Scientist: The target is a bacterial acylphosphatase, with this sequence: MNSRRRVHVFIAGRVQGVFFRATTRAVAQQLGLTGWVRNLPDGRVEIVAEGPADAVERLLHWTKSGPEGALVTRADVREEPYRGEFSTFRVRG

The starting minibinder is: MEPEEYQILFLAAFAGHGIMPKDKEKRKQLKELRIKKVKKKFSSKEQRREYYKFLKKLLKERRDDFDKNEIKQLEDIIEFLKKSLQ

The two are predicted to dock like this:
């Protein structure tokens, strides 16, 4: 059974200016996930992702390290009700 | 893995330490290290030509996906690739 999930993630550390958003989009697209990623003014990266539960888990595992130039110090993951509201995965800013 | 996703994942290998240092000498050193990595990864003209085309398209179509530090890193790589293809 491949249930649908929605997660809302806040990534802290040295995570801006290191292609975190672009690589997150690439990974999410590869996994068949929809949603978005953006830089926050406080230096964090924010992700919302929807899709099959196994794909969401693989994205979450990847975000623990991120791209090579990044240093992830904290990842706050919040489960949310699935909404099916996205058709693609994009960078929001 | 789609070729575009694979190529985007390689950008992280060239990023260095992320935040652009204020010291101009350190910025020059990071740029040189990044170019060395690109030269090692794309050792043939054909490889460099294909990556140059990819990066030019990426910046034309998806510039808003990158902050100014990331754009500068891409522009440095593009400049190197362009010169290497002459």
């Amino acid at each position: 059974m491949n249930s649908r999930r929605r997660v809302h993630v806040f990534i802290a550390g040295r995570v801006q200016g290191v292609f975190f958003r672009a690589t997150t989009r690439a990974v999410a697209q590869q996994l068949g996930l929809t949603g978005w990623v953006r830089n926050l003014p406080d230096g964090r990266v924010e992700i919302v992702a929807e899709g099959p539960a196994d794909a969401v888990e693989r994205l979450l595992h990847w975000t623990k390290s991120g791209p090579e130039g990044a240093l992830v110090t904290r990842a706050d993951v919040r489960e949310e009700p699935y909404r099916g509201e996205f058709s693609t995965f994009r960078v929001r800013g | 893995m789609e070729p575009e996703e694979y190529q985007i994942l390689f950008l992280a290998a060239f990023a260095g330490h992320g935040i652009m240092p204020k010291d101009k000498e350190k910025r020059k050193q990071l740029k040189e290290l990044r170019i060395k990595k690109v030269k090692k990864k794309f050792s043939s003209k054909e490889q460099r030509r294909e990556y140059y085309k990819f990066l030019k398209k990426l910046l034309k179509e998806r510039r808003d996906d990158f902050d100014k530090n990331e754009i500068k890193q891409l522009e440095d790589i593009i400049e190197f690739l362009k010169k290497s293809l002459q």

Colleague: All structures and binding outcomes here come from computation, not from measurement.

Scientist: The first round makes two binder replacements, Glu5→Asp and Phe66→Met. Glu5, in helix 1, rests on the target's Ala26, and Phe66, in a loop, lies against its Phe19 and Ala22. Does the binder now bind more or less avidly?

Colleague: Less avidly, by prediction. Asp5 still meets Ala26, though the binder's Ile8 no longer does, and Met66 only grazes the target's Phe19 and Arg21. Flexible methionine may fill that space less well than a flat ring.

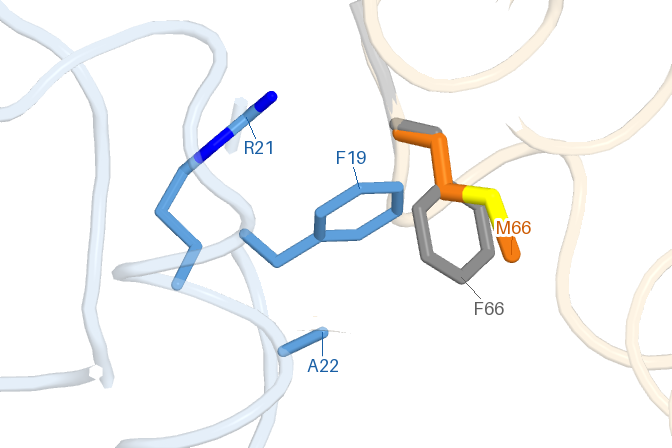
Phe66→Met is shown with the target's Phe19, Arg21 and Ala22, the old side chain in gray, the new in orange and target residues in blue. The close-ups each come from a single predicted structure, whose polar contacts are dashed; the text follows the consensus of the predictions, so the two can differ.

Scientist: Next come Ala12→Lys and Gln73→Tyr. Ala12, in helix 1, touches the target's Pro67. Gln73, in helix 4, hydrogen-bonds to its Gly17 backbone and leans on Phe19. Does the pair improve complementarity?

Colleague: No, predicted binding worsens. Tyr73 keeps the Phe19 contact without the hydrogen bond, Lys12 finds no stable partner, and the binder shifts. Lysine may be too long for that spot, and tyrosine cannot mimic glutamine's amide.

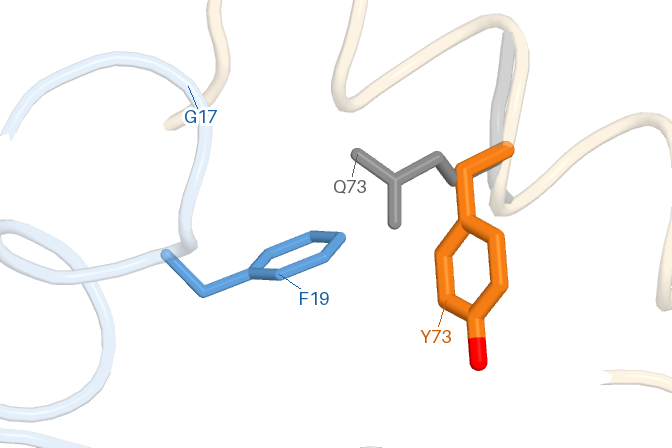
Gln73→Tyr is shown with the target's Gly17 and Phe19.

Scientist: Take Phe66→Leu with Glu70→Thr. Glu70, in helix 4, nestles against the target's Gly17 and Phe19, hydrogen-bonds to the backbone of Val18 and Phe19, and forms a salt bridge with Arg21. Tell me whether this affects binding.

Colleague: It seems to: predicted binding weakens greatly, with no reliable placement of the binder. Short, neutral threonine probably cannot reproduce glutamate's interactions, though losing the ring at 66 may also count.

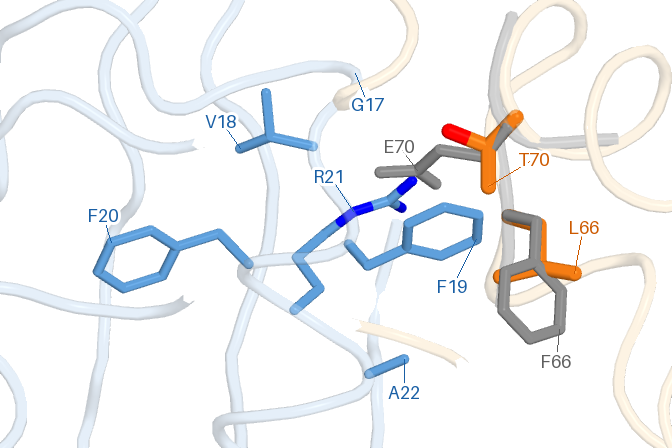
Glu70→Thr and Phe66→Leu are overlaid on the baseline's pose, with target residues Gly17 through Ala22.

Scientist: Consider Leu11→Met and Arg62→Ala. Leu11, in helix 1, touches the target's Phe19. Arg62, in helix 3, lies against its Arg25 despite their shared positive charge. Is this variant a weaker or stronger partner?

Colleague: Weaker, in the model. The binder moves, Met11 meets the target's Glu68 instead, and Ala62 makes no lasting contact. Any relief from charge repulsion apparently fails to offset the lost packing.

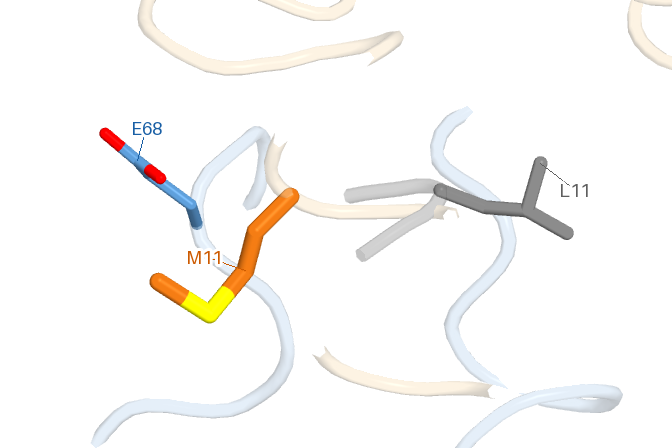
Leu11→Met is shown near the target's Glu68, with the baseline binder overlaid on the new pose.

Scientist: Now Ile8→Ser with Arg62→Leu. Ile8, in helix 1, sits against Ala22, Thr23 and Ala26 on a target helix, while Arg62 neighbors the target's Arg25. Is binding more or less avid?

Colleague: Less avid, the prediction suggests. Ser8 loses hold, Leu62 only brushes Arg25, and the binder repositions, taking its Leu11 off the target's Phe19. Small, polar serine probably cannot cover the patch that isoleucine does.

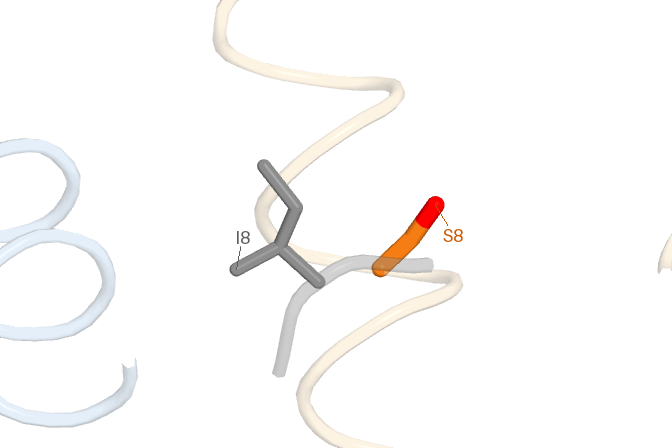
Ile8→Ser is shown with the baseline binder overlaid on the new pose and no target residue near enough to draw.

Scientist: Ile8→Asp and Phe66→Arg change two residues that both touch the target's Ala22. Does that improve the fit?

Colleague: No, computed binding is far worse, and no dependable complex emerges. Both put charges against largely nonpolar surface, where shedding water is likely to be costly.

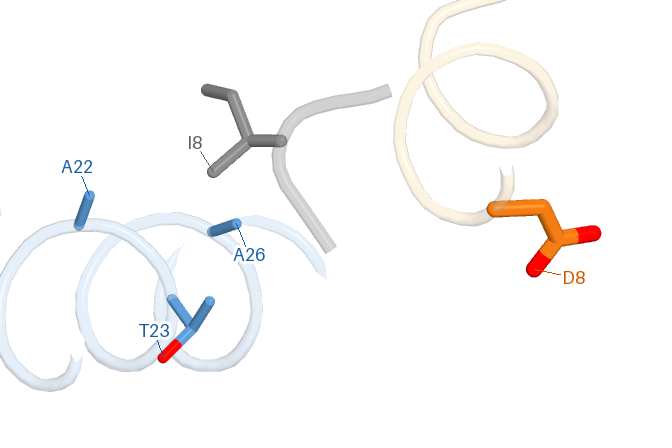
Ile8→Asp is overlaid on the baseline's pose, with the target's Ala22, Thr23 and Ala26.

Scientist: Phe66→Ala and Glu70→Trp exchange bulk between two residues flanking the target's Phe19. Tell me whether binding changes.

Colleague: It is predicted to weaken drastically, leaving the binder's position uncertain. Alanine probably leaves a gap, while tryptophan has no carboxylate to accept hydrogen bonds from the target's backbone.

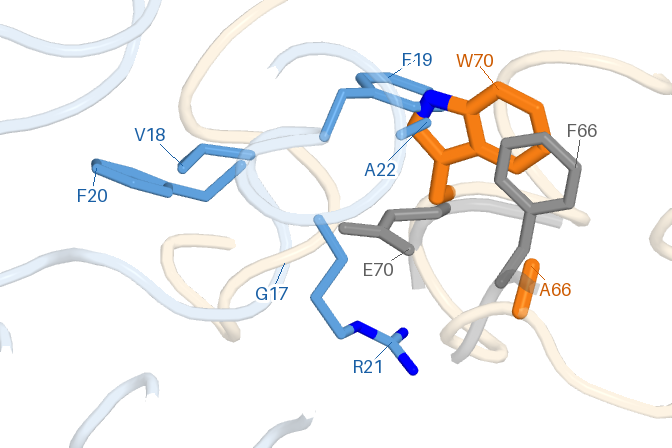
Glu70→Trp and Phe66→Ala are overlaid on the baseline's pose, with target residues Gly17 through Ala22.

Scientist: What about Asp67→Gln with Glu70→Arg? Asp67, in a binder loop, hydrogen-bonds to the target's Gly17 backbone, beside the stretch that Glu70 holds. Is this a weaker or stronger partner?

Colleague: Much weaker, by prediction, with no trustworthy binding arrangement. Two negative charges disappear and a positive one arrives near the target's Arg21, plausibly turning attraction into repulsion.

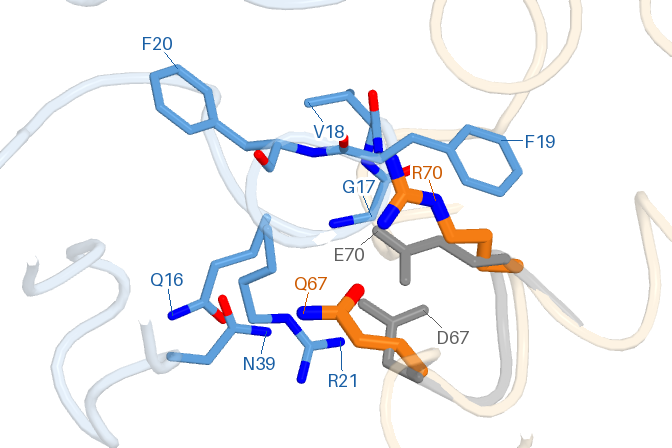
Glu70→Arg and Asp67→Gln are overlaid on the baseline's pose, with target residues Gln16 through Arg21 and Asn39.

Scientist: Then come Glu5→Lys, at the contact with the target's Ala26, and Glu70→Asn, at the salt bridge with its Arg21. Does the binder hold on more or less avidly?

Colleague: Far less avidly, it is predicted, and the model cannot settle on a placement. Asparagine can hydrogen-bond, but it is shorter and uncharged, so polarity alone may not suffice at 70. Lys5 could contribute too.

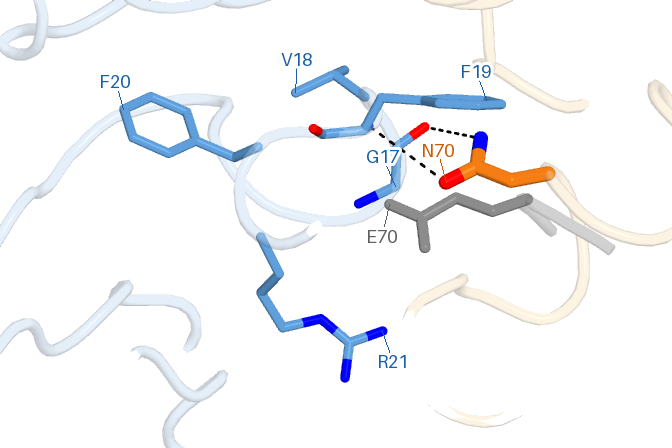
Glu70→Asn is shown with target residues Gly17 through Arg21.

Scientist: Ile8→Glu changes the contact with the target's Ala22, Thr23 and Ala26, and Gln73→Leu the one with its Gly17 and Phe19. Does complementarity improve?

Colleague: No, modelled binding worsens. The binder shifts and Glu8 has no consistent partner. Leu73 still touches Phe19, but its hydrocarbon side chain cannot hydrogen-bond to Gly17. Each replacement seems mismatched in polarity.

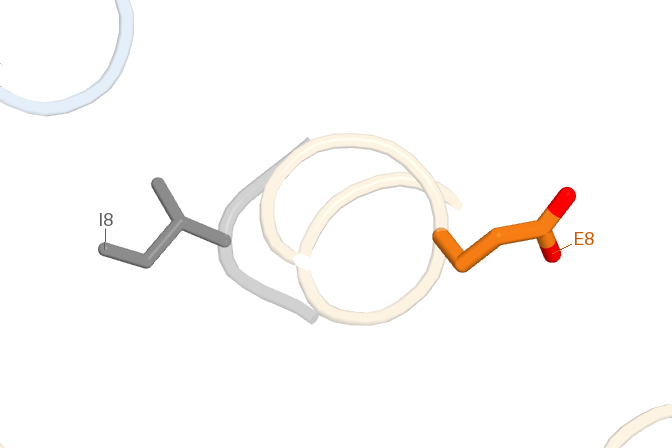
Ile8→Glu is shown with the baseline binder overlaid on the new pose and no target residue within drawing distance.

Scientist: Glu70→Phe and Gln73→Arg alter two helix 4 residues that hydrogen-bond to the target's backbone between Gly17 and Phe19. Tell me whether that matters.

Colleague: It seems to: expected binding drops sharply, and no convincing complex forms. Phenylalanine might suit the target's Phe19, but it would leave those backbone groups without a partner. Arginine also adds positive charge near the target's Arg21.

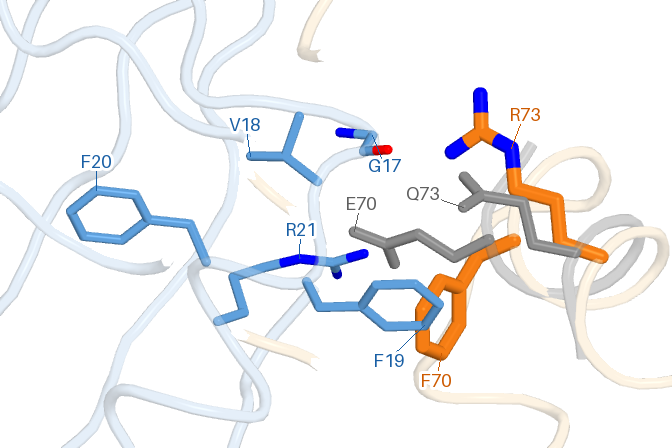
Glu70→Phe and Gln73→Arg are overlaid on the baseline's pose, with target residues Gly17 through Arg21.

Scientist: Try Leu11→Lys with Asp67→Asn. Leu11 touches the target's Phe19, and Asp67 bonds to its Gly17 backbone. Weaker or stronger?

Colleague: Far weaker, the model indicates, with the binder's placement unresolved. Asparagine keeps roughly aspartate's shape without its charge, and lysine brings a charge to a hydrophobic contact. Either could be responsible.

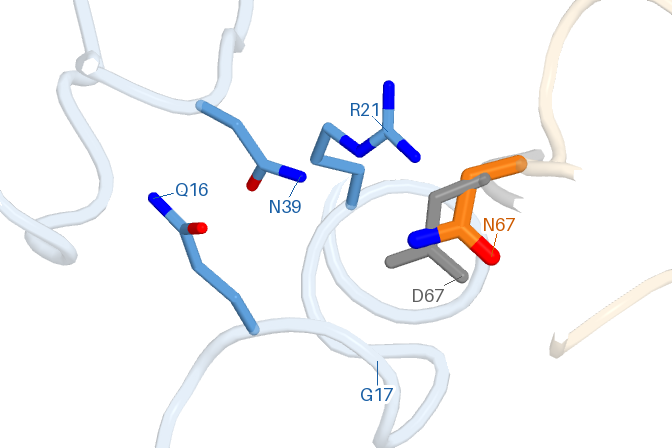
Asp67→Asn is shown with the target's Gln16, Gly17, Arg21 and Asn39.

Scientist: Now Ala13→His in helix 1 and Gly16→Asn in the following loop. The old residues only skim the target's Glu68 and Gly69, respectively. Is binding more or less avid?

Colleague: Apparently neither; predicted binding is about the same, so the baseline stays. His13 hydrogen-bonds to Glu68, Asn16 grazes the target's Val18 and Gly69, and the binder's His17 settles against Gly69. A hydrogen bond at the rim may simply replace one with water.

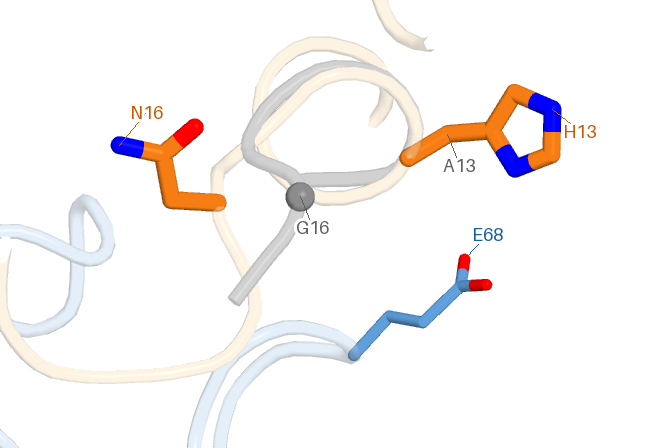
Gly16→Asn and Ala13→His are shown with the target's Glu68.

Scientist: Arg62→Ser changes the neighbor of the target's Arg25, and Phe66→Ile the residue against its Phe19 and Ala22. Do the surfaces match better?

Colleague: No, binding is predicted to be much worse, with no credible docking position. Isoleucine is hydrophobic but smaller and branched, so position 66 may need the ring's shape. Serine's share of the loss is unclear.

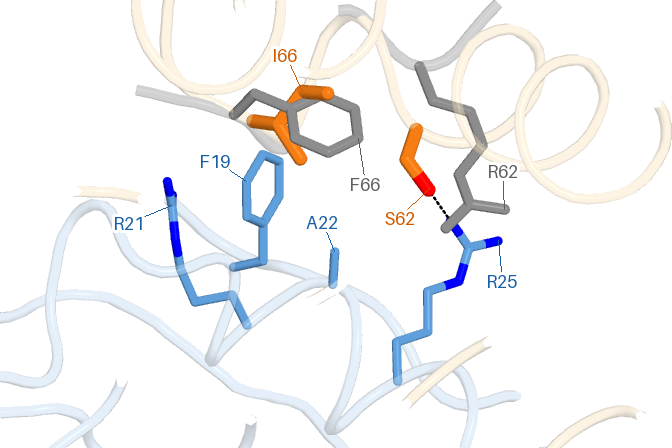
Phe66→Ile and Arg62→Ser are shown with the target's Phe19, Arg21, Ala22 and Arg25.

Scientist: Next are Met1→Ala and Glu70→Asp. Met1, at the binder's tip, has no stable target contact, while Glu70 holds the target's backbone and Arg21. Tell me whether binding is affected.

Colleague: It seems so: computed binding weakens greatly. Ala1 also stays clear. Asp70 keeps the packing and backbone hydrogen bonds but loses the salt bridge, and the binder's Asp67 gaining a hydrogen bond to the target's Asn39 does not compensate. Glutamate's extra carbon probably lets it reach backbone and arginine together.

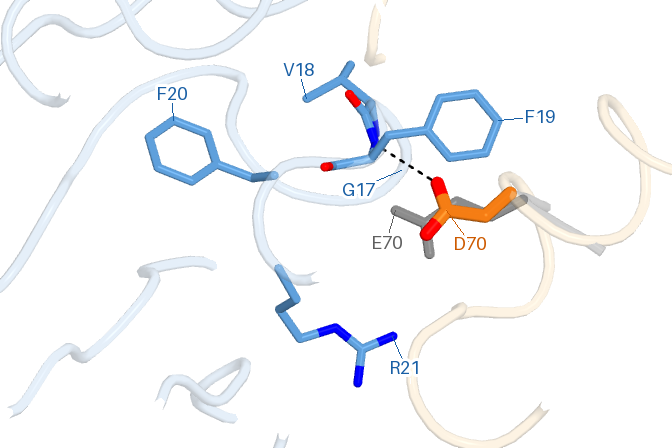
Glu70→Asp is shown with target residues Gly17 through Arg21.

Scientist: Glu5→Gln and Ala12→Gly both lie in helix 1, where the old residues touch the target's Ala26 and Pro67, respectively. Is this variant a weaker or stronger partner?

Colleague: Stronger, by prediction, and it becomes the baseline. Gln5 touches the target's Gln29 and Gln30 as well as Ala26, and Gly12 makes a backbone-to-backbone hydrogen bond with its Gly69. Dropping the methyl group may let the chains approach more closely, but the two replacements' effects cannot be separated.

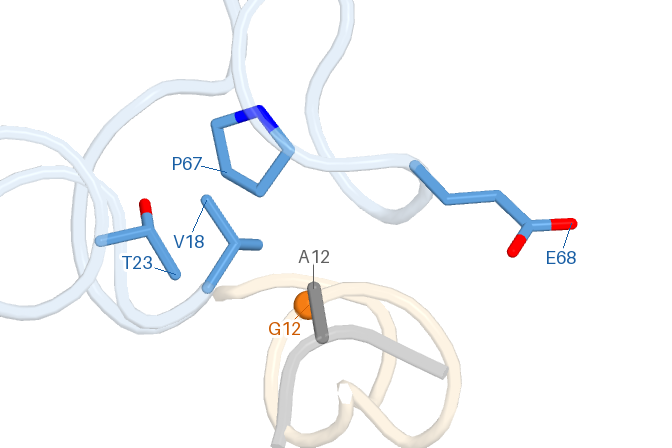
Ala12→Gly is shown with the target's Val18, Thr23, Pro67 and Glu68.

Scientist: On that baseline come Lys57→Leu and Leu74→Ile. Lys57, in helix 3, has no regular target contact, and Leu74, in helix 4, rests on the target's Phe19. More or less avid?

Colleague: More avid, the model suggests, so both carry forward into a new baseline. Ile74 still meets Phe19, Leu57 stays away from the target, and the binder's Arg62 stops pressing on the target's Arg25. These contacts don't clearly explain the gain.

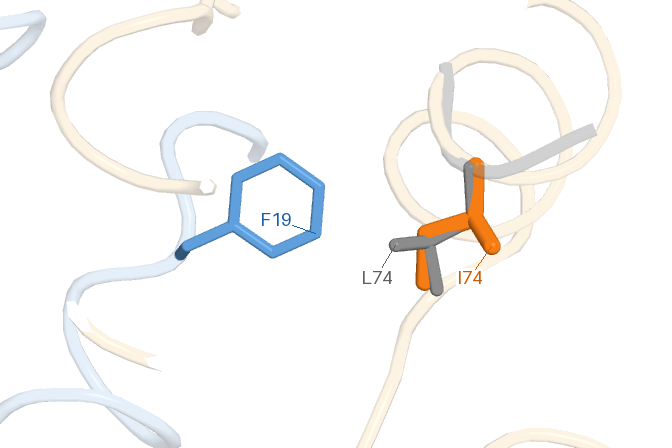
Leu74→Ile is shown with the target's Phe19.

Scientist: Consider Ile8→Met with Gly18→His. Ile8 covers the target's Ala22, Thr23 and Ala26, while the binder's loop residue Gly18 lightly touches target residues Gln16 through Val18. Does complementarity improve?

Colleague: No, predicted binding worsens greatly. The binder shifts, Met8 loses its footing, and His18 only brushes the target's Arg14 and Gly17. The binder's Gln5, Leu9 and Leu11 lose contacts too. Position 8 may need isoleucine's shape as well as its hydrophobicity, or histidine may crowd the loop.

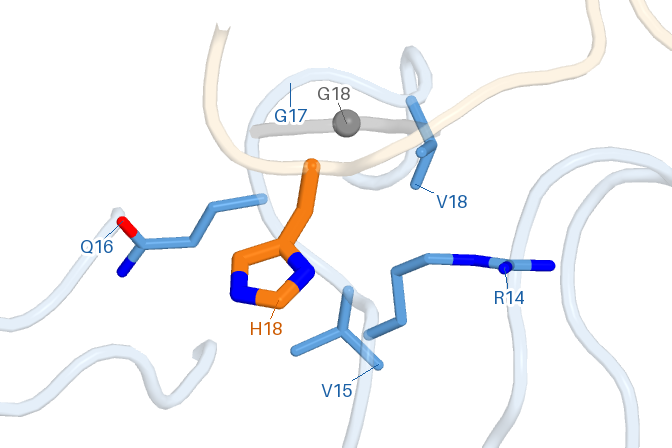
Gly18→His is shown with target residues Arg14 through Val18.

Scientist: Take His17→Asn and Phe54→Val. In the baseline, the loop residue His17 just grazes the target's Arg14 and Val18, and Phe54, in helix 3, has no persistent target contact. Tell me whether these affect binding.

Colleague: They seem to: modelled binding weakens. Asn17 gains a backbone hydrogen bond to Arg14, Val54 stays off the target, and the binder's Arg62 again presses on the target's Arg25. The cause is unclear, though shrinking Phe54 might loosen the binder's own fold.

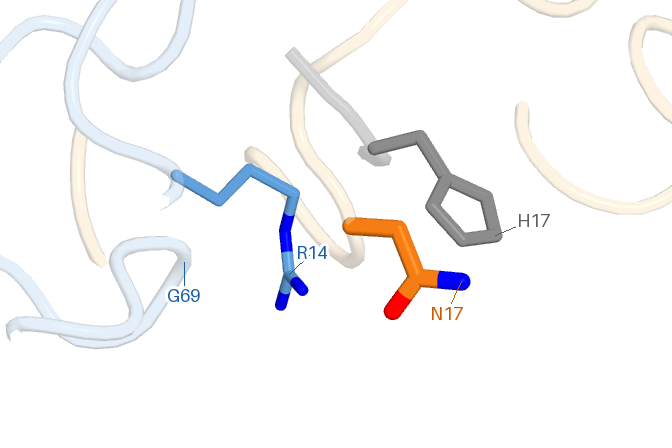
His17→Asn is shown with the target's Arg14 and Gly69.

Scientist: Which design comes out best overall?

Colleague: The one carrying Glu5→Gln, Ala12→Gly, Lys57→Leu and Leu74→Ile. It is predicted to bind better than the starting design, with a confidently modelled interface. Its sequence is: MEPEQYQILFLGAFAGHGIMPKDKEKRKQLKELRIKKVKKKFSSKEQRREYYKFLKLLLKERRDDFDKNEIKQIEDIIEFLKKSLQ

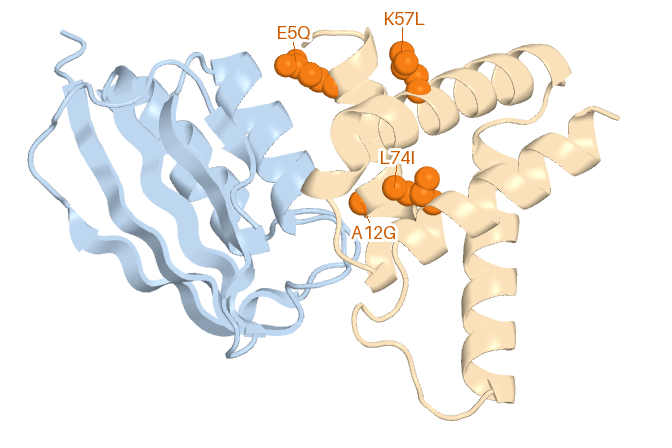
The whole final complex is shown with the target in pale blue, the binder in pale orange and side chains that differ from the start as orange spheres.

Scientist: What does this target want from a binder?

Colleague: The predictions favor polar partners for the target's Gly17 to Phe19 backbone, with hydrophobic packing around its Phe19 ring. The binder's Glu70 seems to need both its charge and its length to reach that backbone and Arg21. Asp67 and Gln73 hydrogen-bond to the target's Gly17, and in the final design Asp67 also pairs with Arg21.

For packing, they favor the binder's Leu11, Phe66 and Ile74 around the target's Phe19, and Ile8 against its Ala22, Thr23 and Ala26. They also favor neutral Gln5 together with tiny Gly12, whose backbone meets the target's Gly69. Leu57 accompanies Ile74 without an evident interface role.

They weigh against charges on the nonpolar contacts, losing the acids at binder positions 67 and 70, and even hydrophobic substitutes for Ile8 or Phe66. Extra hydrogen bonds at the rim and replacing Arg62 bring no predicted gain in these pairings. Since every replacement comes with another, each position's role remains an inference.